# Designing an antibody Fv against a charged helical site on an OsmC-like protein

A protein surface that mixes charged and nonpolar side chains poses a chemical problem. A binder has to cover the greasy patches while leaving every charge either paired or in water. The site studied here, on an OsmC-like protein from the Bacteroidota/Chlorobiota group, was such a surface: lysines, arginine and acidic residues lay among leucines and isoleucines, on helices and adjoining strands.

Target sequence: MRMHLSIEQINDAVQFRGTNGDHDVTIASTGDQEGLSPMEMAALSVVGCSSIDLLTILEKQKQTVDDFHAEIDGTRAEEPPRVFTDLHLHYRLDGDVAPDKVRRAINLSLDKYCSVSNMVDQTATITFAFTVNGEQYEQDEQSPVGD

Starting antibody Fv: VH: EVQLVQSGPELKKPGASVKVSCKASGYTSTRHGINWVRQAPGQGLEWMGWINARTGEPTYADDFKGRFVFSLDTSVSTAYLQISSLKAEDTAVYYCERLSSGDNWGQGTLVTVSS VL: DIQVTQSPSSLSASVGDRVTITCITSTDDEDFFNWYQQKPGKVPKLLISGATDLLPGVPSRFSGSGSGTDFTLTISSLQPEDVATYYCLQDDYFFSTFGQGTKVEIK

A model of the two together, with the target as the first chain:
Amino acid sequence: MRMHLSIEQINDAVQFRGTNGDHDVTIASTGDQEGLSPMEMAALSVVGCSSIDLLTILEKQKQTVDDFHAEIDGTRAEEPPRVFTDLHLHYRLDGDVAPDKVRRAINLSLDKYCSVSNMVDQTATITFAFTVNGEQYEQDEQSPVGD
Amino acid sequence: EVQLVQSGPELKKPGASVKVSCKASGYTSTRHGINWVRQAPGQGLEWMGWINARTGEPTYADDFKGRFVFSLDTSVSTAYLQISSLKAEDTAVYYCERLSSGDNWGQGTLVTVSS
Amino acid sequence: DIQVTQSPSSLSASVGDRVTITCITSTDDEDFFNWYQQKPGKVPKLLISGATDLLPGVPSRFSGSGSGTDFTLTISSLQPEDVATYYCLQDDYFFSTFGQGTKVEIK
């Protein structure tokens, strides 16, 4: 399916309104303006896409997620065009979910199902950590014994 | 307690259309994906496909591409299965099943297609 | 396309017998492998998720096992209330496929 979006400049400060015809987003050129920079939007697309997949996978694994939050931290190269070199995701989940299933679901999302992360991981290293019911887990760590 | 309540039985002639509804009731979130499962009389369960509630995208099993359409109306917590150009072999019970940690099935909707 | 071969298609056993039902799948993703029970005239009921995880309220005589593409449902001591048709389901992110079902009856 073909995707069509457009932008228009909305002030002299080089801010843009982007749209798909139904929904808008404000694009900023500097951090002090309202809106998100293009690089921030790229990072959000990674965490947004992977989060949608993660929640779907957990439902198929018969896990219950009551609350969900995610963050992404990006590191850019020093040399132009200053692409992302590292992106670190942190997922926070509350609910009746097993940490080993969460880790597996994140790996499935990032490695197989998330189209955005598969595009971005050609030039950036993507890593993650996650929190389940207040307890933090690492990408390669075995879960504690528990419920 | 979450309940999925499906629309009542339908008696149709070949060539007609039918729309089966599946409404979630109770206190639970309405943003879960929905599987559709068919069971013809005396036969086994047949997975028809599902609709992703987060993206609105339906996925159809190969045998159900074309005449079968899944949709969601999240404002009323209802999923729909529409079958067009009904054939006698579409006679079956149609179940919706909510993707969740629990086991959450609608009661089934019998669609009978006869001349 | 996920392919699933379930066997046997039916079986008859005495109360107290050990019953084994097998599914062979075209994918080896046990996190998405489930067993369902459907009693006559009833809606299906999920017994086991993730190949081995019993749902709350499912009697301990039910167990699931499997590795790779071979999965087994076992009823250690068949009871009269276990008369049903049993289905496996292999799932992935996009698609699912039920086994053909195994009808279990009491002799």

All structures and binding outcomes here were predictions from computer models of the interface, and none was measured. The prefixes H: and L: mark the binder's heavy and light chains, and residues without a prefix belong to the target. Numbering is sequential along each chain and follows no antibody convention.

In the starting model, the heavy chain met Glu59 and Lys62 with opposite charges, while the light chain did the same for Lys60, Lys101 and Arg104. Aromatic rings from the light chain covered Ile57, Leu108 and Tyr113. In each round, a script made one or two substitutions in the current lead, and the variant was compared with that lead.

## Round 1: H:Ser100Ala

H:Ser100Ala, in CDR-H3, scored about level with the starting design. The serine had only grazed Glu59 and Lys62, and alanine brushed those residues and Gln63 just as lightly. The hydroxyl apparently contributed little at this spot. The starting design remained the current lead.

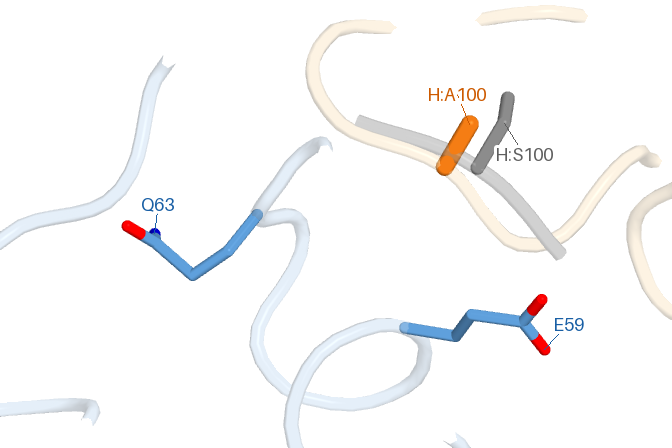
H:Ser100Ala is shown near Glu59 and Gln63, with the old side chain in gray, the new one in orange and target residues in blue. Dashes in these pictures mark polar contacts in a single prediction; some don't hold up in repeat predictions, and the text doesn't count them.

## Round 2: H:Glu97Arg and H:Ser100Tyr

The CDR-H3 pair H:Glu97Arg and H:Ser100Tyr was predicted to bind worse. H:Glu97 had formed a salt bridge with Lys62, near the light contact made by H:Ser100. The variant could not be placed reliably on the target, so its contacts were unknown. Either a positive charge facing the lysine or a bulky ring in place of serine could have been responsible. Neither substitution was kept.

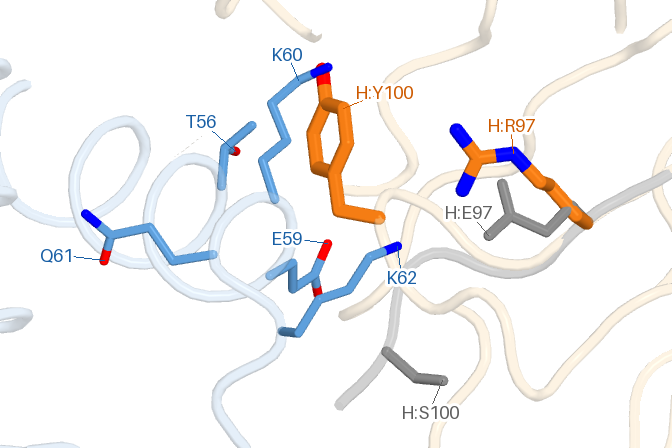
H:Glu97Arg and H:Ser100Tyr are laid onto the earlier pose, beside Glu59, Lys60 and Lys62.

## Round 3: H:Ser101Gln and L:Tyr93Trp

Combining H:Ser101Gln in CDR-H3 with L:Tyr93Trp in CDR-L3 gave a variant that underperformed in silico. The serine had lain along Lys62, Gln63 and Thr64, hydrogen bonding to the threonine. The tyrosine had hydrogen bonded to Asp53 and also rested against Thr56, Ile57 and Tyr113. Both replacements were larger and might have disturbed these fits, but no dependable pose emerged, and their effects could not be separated. The lead was unchanged.

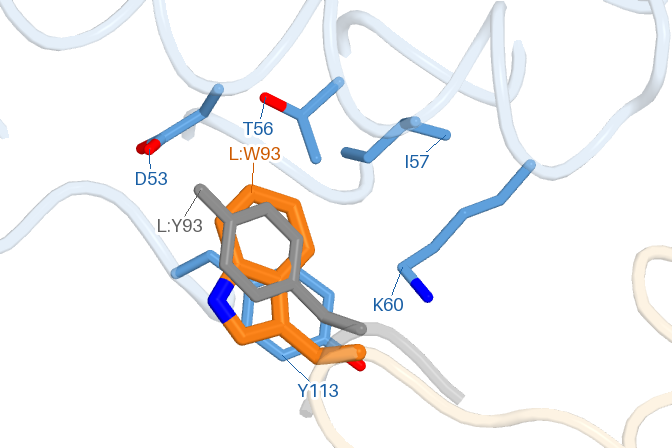
L:Tyr93Trp is shown with Asp53, Thr56, Ile57, Lys60 and Tyr113.

## Round 4: H:Arg54His

With H:Arg54His in CDR-H2, the Fv was predicted to bind better. Arginine had stretched across Ile52 and Leu55 and formed a salt bridge with Glu59. Histidine lay against Leu55 and Glu59, hydrogen bonding to the glutamate instead. Elsewhere, H:Asn52 gained a hydrogen bond to Thr56, and L:Asp91 settled against Lys60.

An exposed salt bridge is often worth little because water competes for both partners. The compact ring may have served Glu59 adequately while letting its neighbours approach the helix. This variant became the current lead.

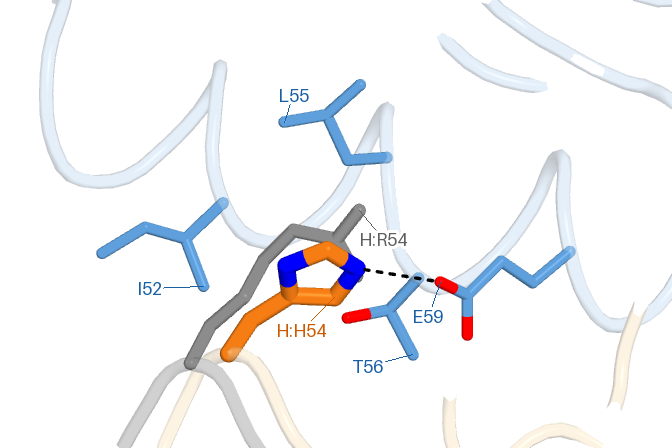
H:Arg54His is shown beside Ile52, Leu55, Thr56 and Glu59.

## Round 5: L:Asp91Phe

L:Asp91Phe, in CDR-L3, outperformed the current lead in silico. Aspartate had both touched Lys60 and paired with its charge, whereas phenylalanine kept only the packing. Contacts between H:Ser101 and Gln63, and between L:Phe32 and Lys60, also disappeared.

Lysine carries its charge at the end of a hydrocarbon chain, which can make a good partner for an aromatic ring. Covering that chain, without having to strip water from a carboxylate, plausibly outweighed the lost salt bridge. The substitution was carried forward.

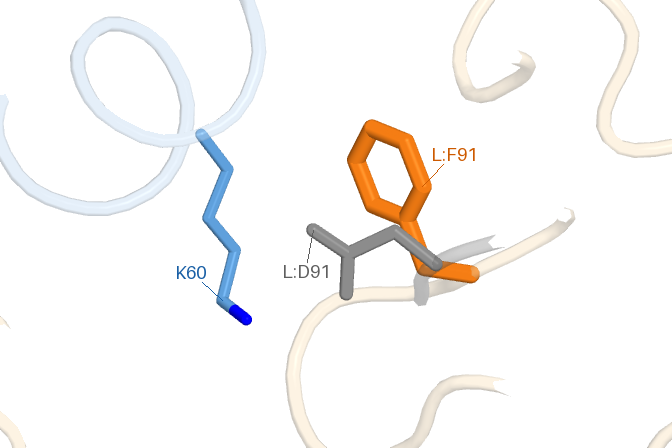
L:Asp91Phe is shown next to Lys60.

## Round 6: H:Glu97Arg

On its own, H:Glu97Arg scored far below the current lead. It removed the acidic partner of Lys62, and the modelling found no trustworthy arrangement for the complex. Repulsion between arginine and lysine was the likely cause, perhaps compounded by the longer side chain. This substitution could therefore have accounted for the round 2 result, although tyrosine at H:100 was never tested alone. Glutamate stayed.

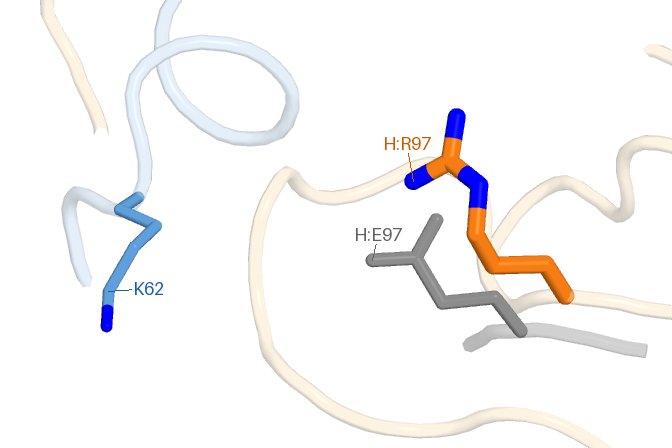
H:Glu97Arg is shown with Lys62.

## Round 7: L:Asp28Glu and L:Phe32Thr

Two CDR-L1 substitutions, L:Asp28Glu and L:Phe32Thr, together scored below the current lead. Neither acid at L:28 contacted the target consistently. Phenylalanine at L:32 had spanned Ile57, Gln61 and Leu108, but threonine reached only Gln61. L:Ser49 also left Lys62, while L:Tyr93 gained a backbone hydrogen bond to Tyr113.

Uncovering the nonpolar Ile57 and Leu108 seemed the likelier cost, though the paired substitutions left this unproven. Both were discarded.

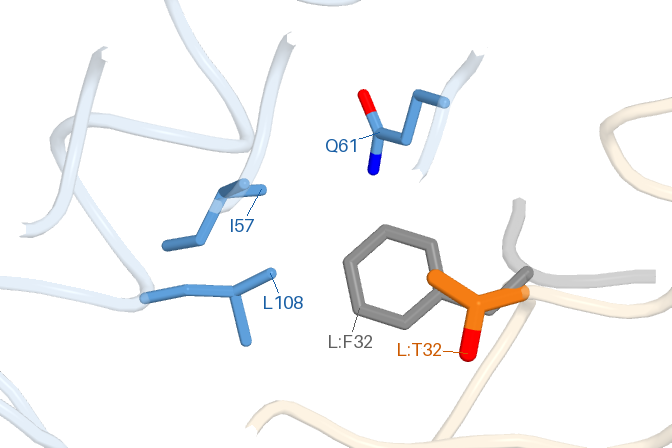
L:Phe32Thr is shown with Ile57, Gln61 and Leu108.

## Round 8: H:Asn52Glu and L:Asp29Tyr

Predicted binding was worse with H:Asn52Glu in CDR-H2 and L:Asp29Tyr in CDR-L1. The asparagine had made only slight contact with Thr56 in this lead, and glutamate found no lasting partner. At L:29, a salt bridge with Arg104 gave way to a tyrosine hydrogen bond with Lys112. H:His54 lost its contact with Thr56 and its hydrogen bond to Glu59, while L:Tyr93 again gained a backbone bond to Tyr113.

The loss could have come from removing an acid near Arg104, from adding one in the loop that faced Glu59, or from both. The current lead was retained.

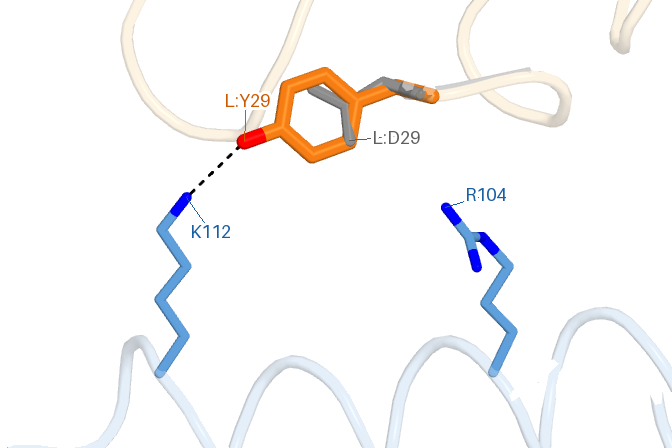
L:Asp29Tyr is shown with Arg104 and Lys112.

## Round 9: H:His54Arg

The reversion H:His54Arg was predicted to bind about as well as the current lead. Histidine had by now been resting against Thr56 while hydrogen bonding to Glu59. Arginine lay against Leu55 and restored the salt bridge with Glu59, and H:Ser101 lost its packing with Thr64.

The histidine advantage of round 4 thus did not recur with L:Phe91 present, and the contacts did not explain why. Either residue could evidently partner Glu59, with the preference apparently depending on context. Histidine was kept.

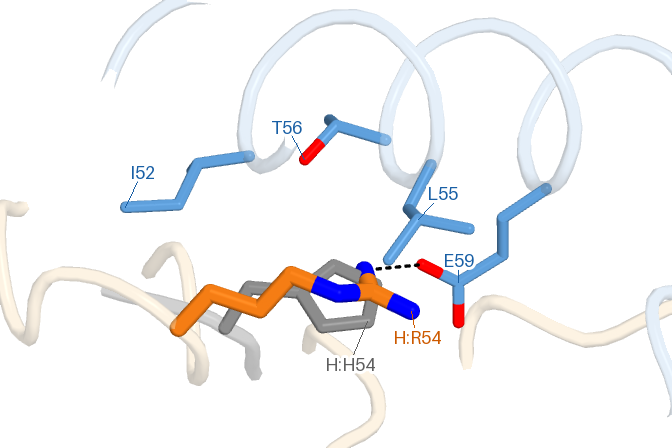
H:His54Arg is shown beside Ile52, Leu55, Thr56 and Glu59.

## Round 10: H:Ala53Ser and H:Ser101Arg

Together, H:Ala53Ser in CDR-H2 and H:Ser101Arg in CDR-H3 scored far above the current lead. Alanine had made no regular contact, whereas the new serine hydrogen bonded to Glu59 through both side chain and backbone. At H:101, serine had touched and hydrogen bonded to Thr64. Arginine instead reached Asp96, lying against it and forming a salt bridge. It also hydrogen bonded to Gln63 and paired its backbone with that of Lys62.

H:His32 took over the contact and hydrogen bond with Thr64, and H:Trp50 came against Glu59. H:His54 gave up its Thr56 contact and Glu59 hydrogen bond, and L:Ser49 left Lys62. A short donor at the helix and a long cation reaching a strand acid both made chemical sense, so neither could be given sole credit. Both entered the current lead.

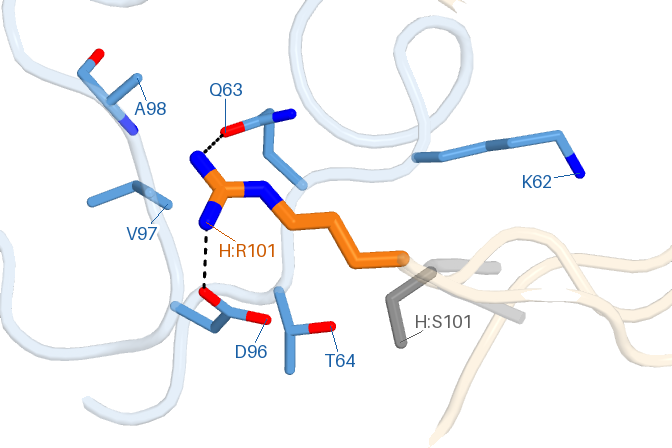
H:Ser101Arg is shown among Lys62, Gln63, Thr64 and Asp96.

## Round 11: H:Ile34Thr

H:Ile34Thr, in CDR-H1, was predicted to bind far worse. Neither residue engaged the target, yet the interface shifted. H:His32 left Thr64 to hydrogen bond with Glu59, and H:Trp50 lost its contact with Glu59. H:Arg101 moved against Thr64, and L:Tyr93 gained a backbone hydrogen bond to Lys60.

This position usually points into the core of an antibody domain. A smaller, polar side chain may have weakened the support beneath the loop. Isoleucine was retained.

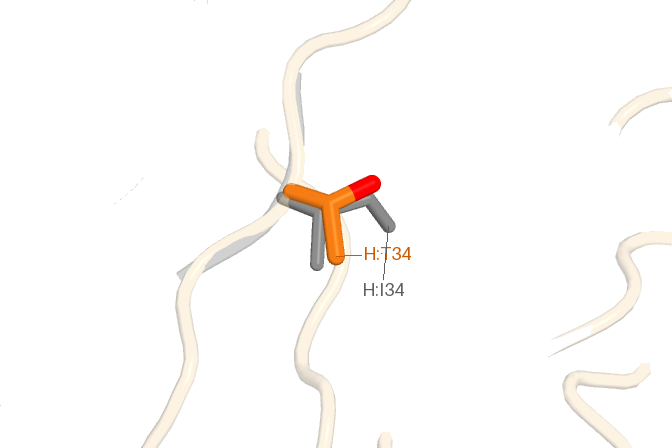
H:Ile34Thr is shown with the old binder laid onto the new pose and no target residue near enough to draw.

## Round 12: H:His32Gly

The CDR-H1 substitution H:His32Gly underperformed in silico by a wide margin. Histidine had leaned against Thr64 and hydrogen bonded to it, while glycine merely skimmed Glu59. H:Gly33 and H:Trp50 lost interactions with Glu59, and H:Asn52 lost its hydrogen bond to Thr56.

New backbone bonds from H:Leu99 and H:Gly102 to Lys62, and contact between H:Leu99 and Lys60, did not compensate. Glycine probably both removed an anchor and loosened the loop. The lead kept its histidine.

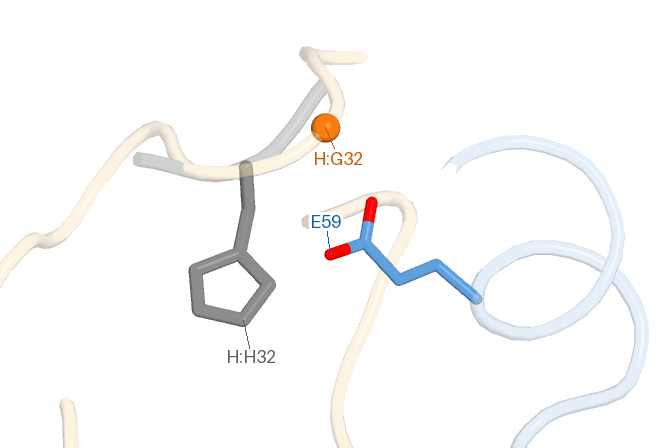
H:His32Gly is shown near Glu59, with the old binder laid onto the new pose.

## Round 13: L:Tyr93Trp

Tested alone, L:Tyr93Trp scored far below the current lead. Tryptophan still covered Ile57 and Tyr113, but it lost tyrosine's contacts with Asp53 and Thr56, including the hydrogen bond to Asp53. Aromatic bulk alone was apparently insufficient where a ring tipped with a hydroxyl could serve both nonpolar and acidic neighbours. The same loss may have contributed in round 3. Tyrosine stayed.

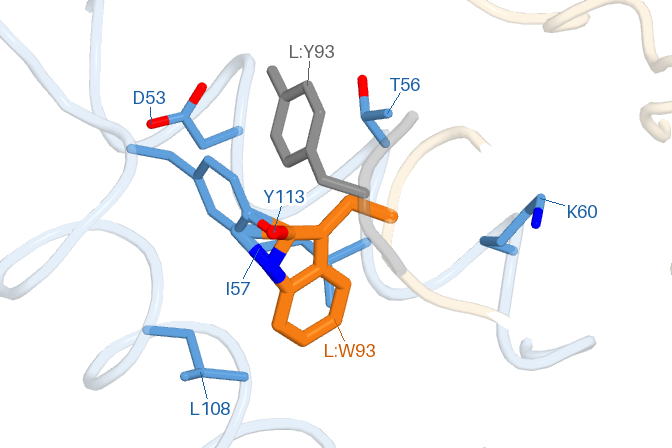
L:Tyr93Trp is shown with Asp53, Thr56, Ile57, Leu108 and Tyr113.

## Round 14: L:Phe91Arg

With L:Phe91Arg, predicted binding was far worse. The phenylalanine had been lying against Lys60 and Gln61, and the arginine variant yielded no credible binding geometry. A positive charge beside Lys60 was probably repelled. That reading fitted all the residues tried here: the neutral ring was favored, the acid was workable and the cation fared badly. The substitution was dropped.

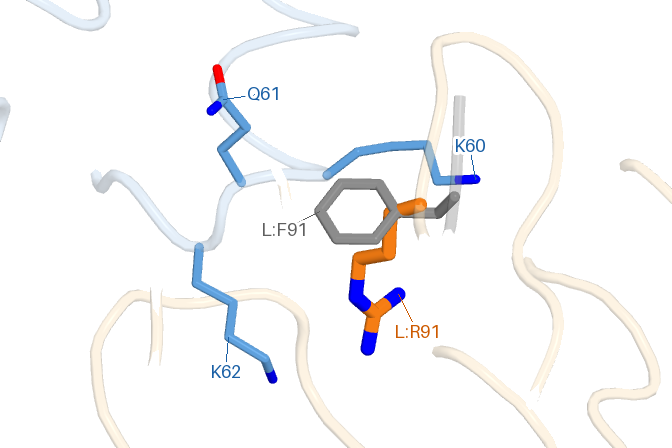
L:Phe91Arg is laid onto the earlier pose, beside Lys60, Gln61 and Lys62.

## The final design

The best design overall came from round 10 and carried H:Ala53Ser, H:Arg54His, H:Ser101Arg and L:Asp91Phe. It was predicted to bind far better than the starting Fv, although its modelled interface was only moderately certain.

Final Fv: VH: EVQLVQSGPELKKPGASVKVSCKASGYTSTRHGINWVRQAPGQGLEWMGWINSHTGEPTYADDFKGRFVFSLDTSVSTAYLQISSLKAEDTAVYYCERLSRGDNWGQGTLVTVSS VL: DIQVTQSPSSLSASVGDRVTITCITSTDDEDFFNWYQQKPGKVPKLLISGATDLLPGVPSRFSGSGSGTDFTLTISSLQPEDVATYYCLQFDYFFSTFGQGTKVEIK

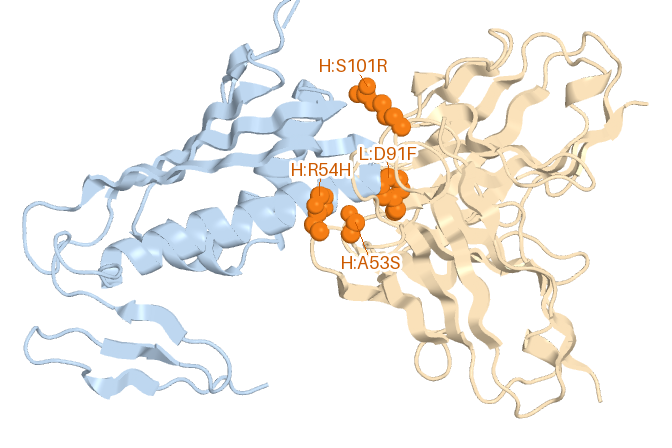
The whole final complex is shown with the target in pale blue, the binder in pale orange and the side chains that differ from the start as orange spheres.

## What this target wanted from a binder

The predictions favored different treatment for the two central lysines. Lys62 called for an acid at H:97. Lys60 was better served by an aromatic ring at L:91, with hydrogen bonds supplied by the neighbouring CDR-L3 backbone and L:Ser96.

Along the helices, the models preferred tyrosine at L:93 to bridge Asp53 and the nonpolar surface. They also supported, less directly, phenylalanine at L:32 over Ile57 and Leu108, and CDR-L1 acids near Arg104. On the heavy chain, they favored histidine at H:32 against Thr64, and the combination of serine at H:53 for Glu59 with arginine at H:101 for Asp96. H:54 accepted histidine or arginine, and H:100 accepted serine or alanine.

The changes to avoid, by these predictions, were arginine facing either central lysine, tryptophan at L:93, glycine at H:32, and a small polar residue at H:34, which mattered even without touching the target.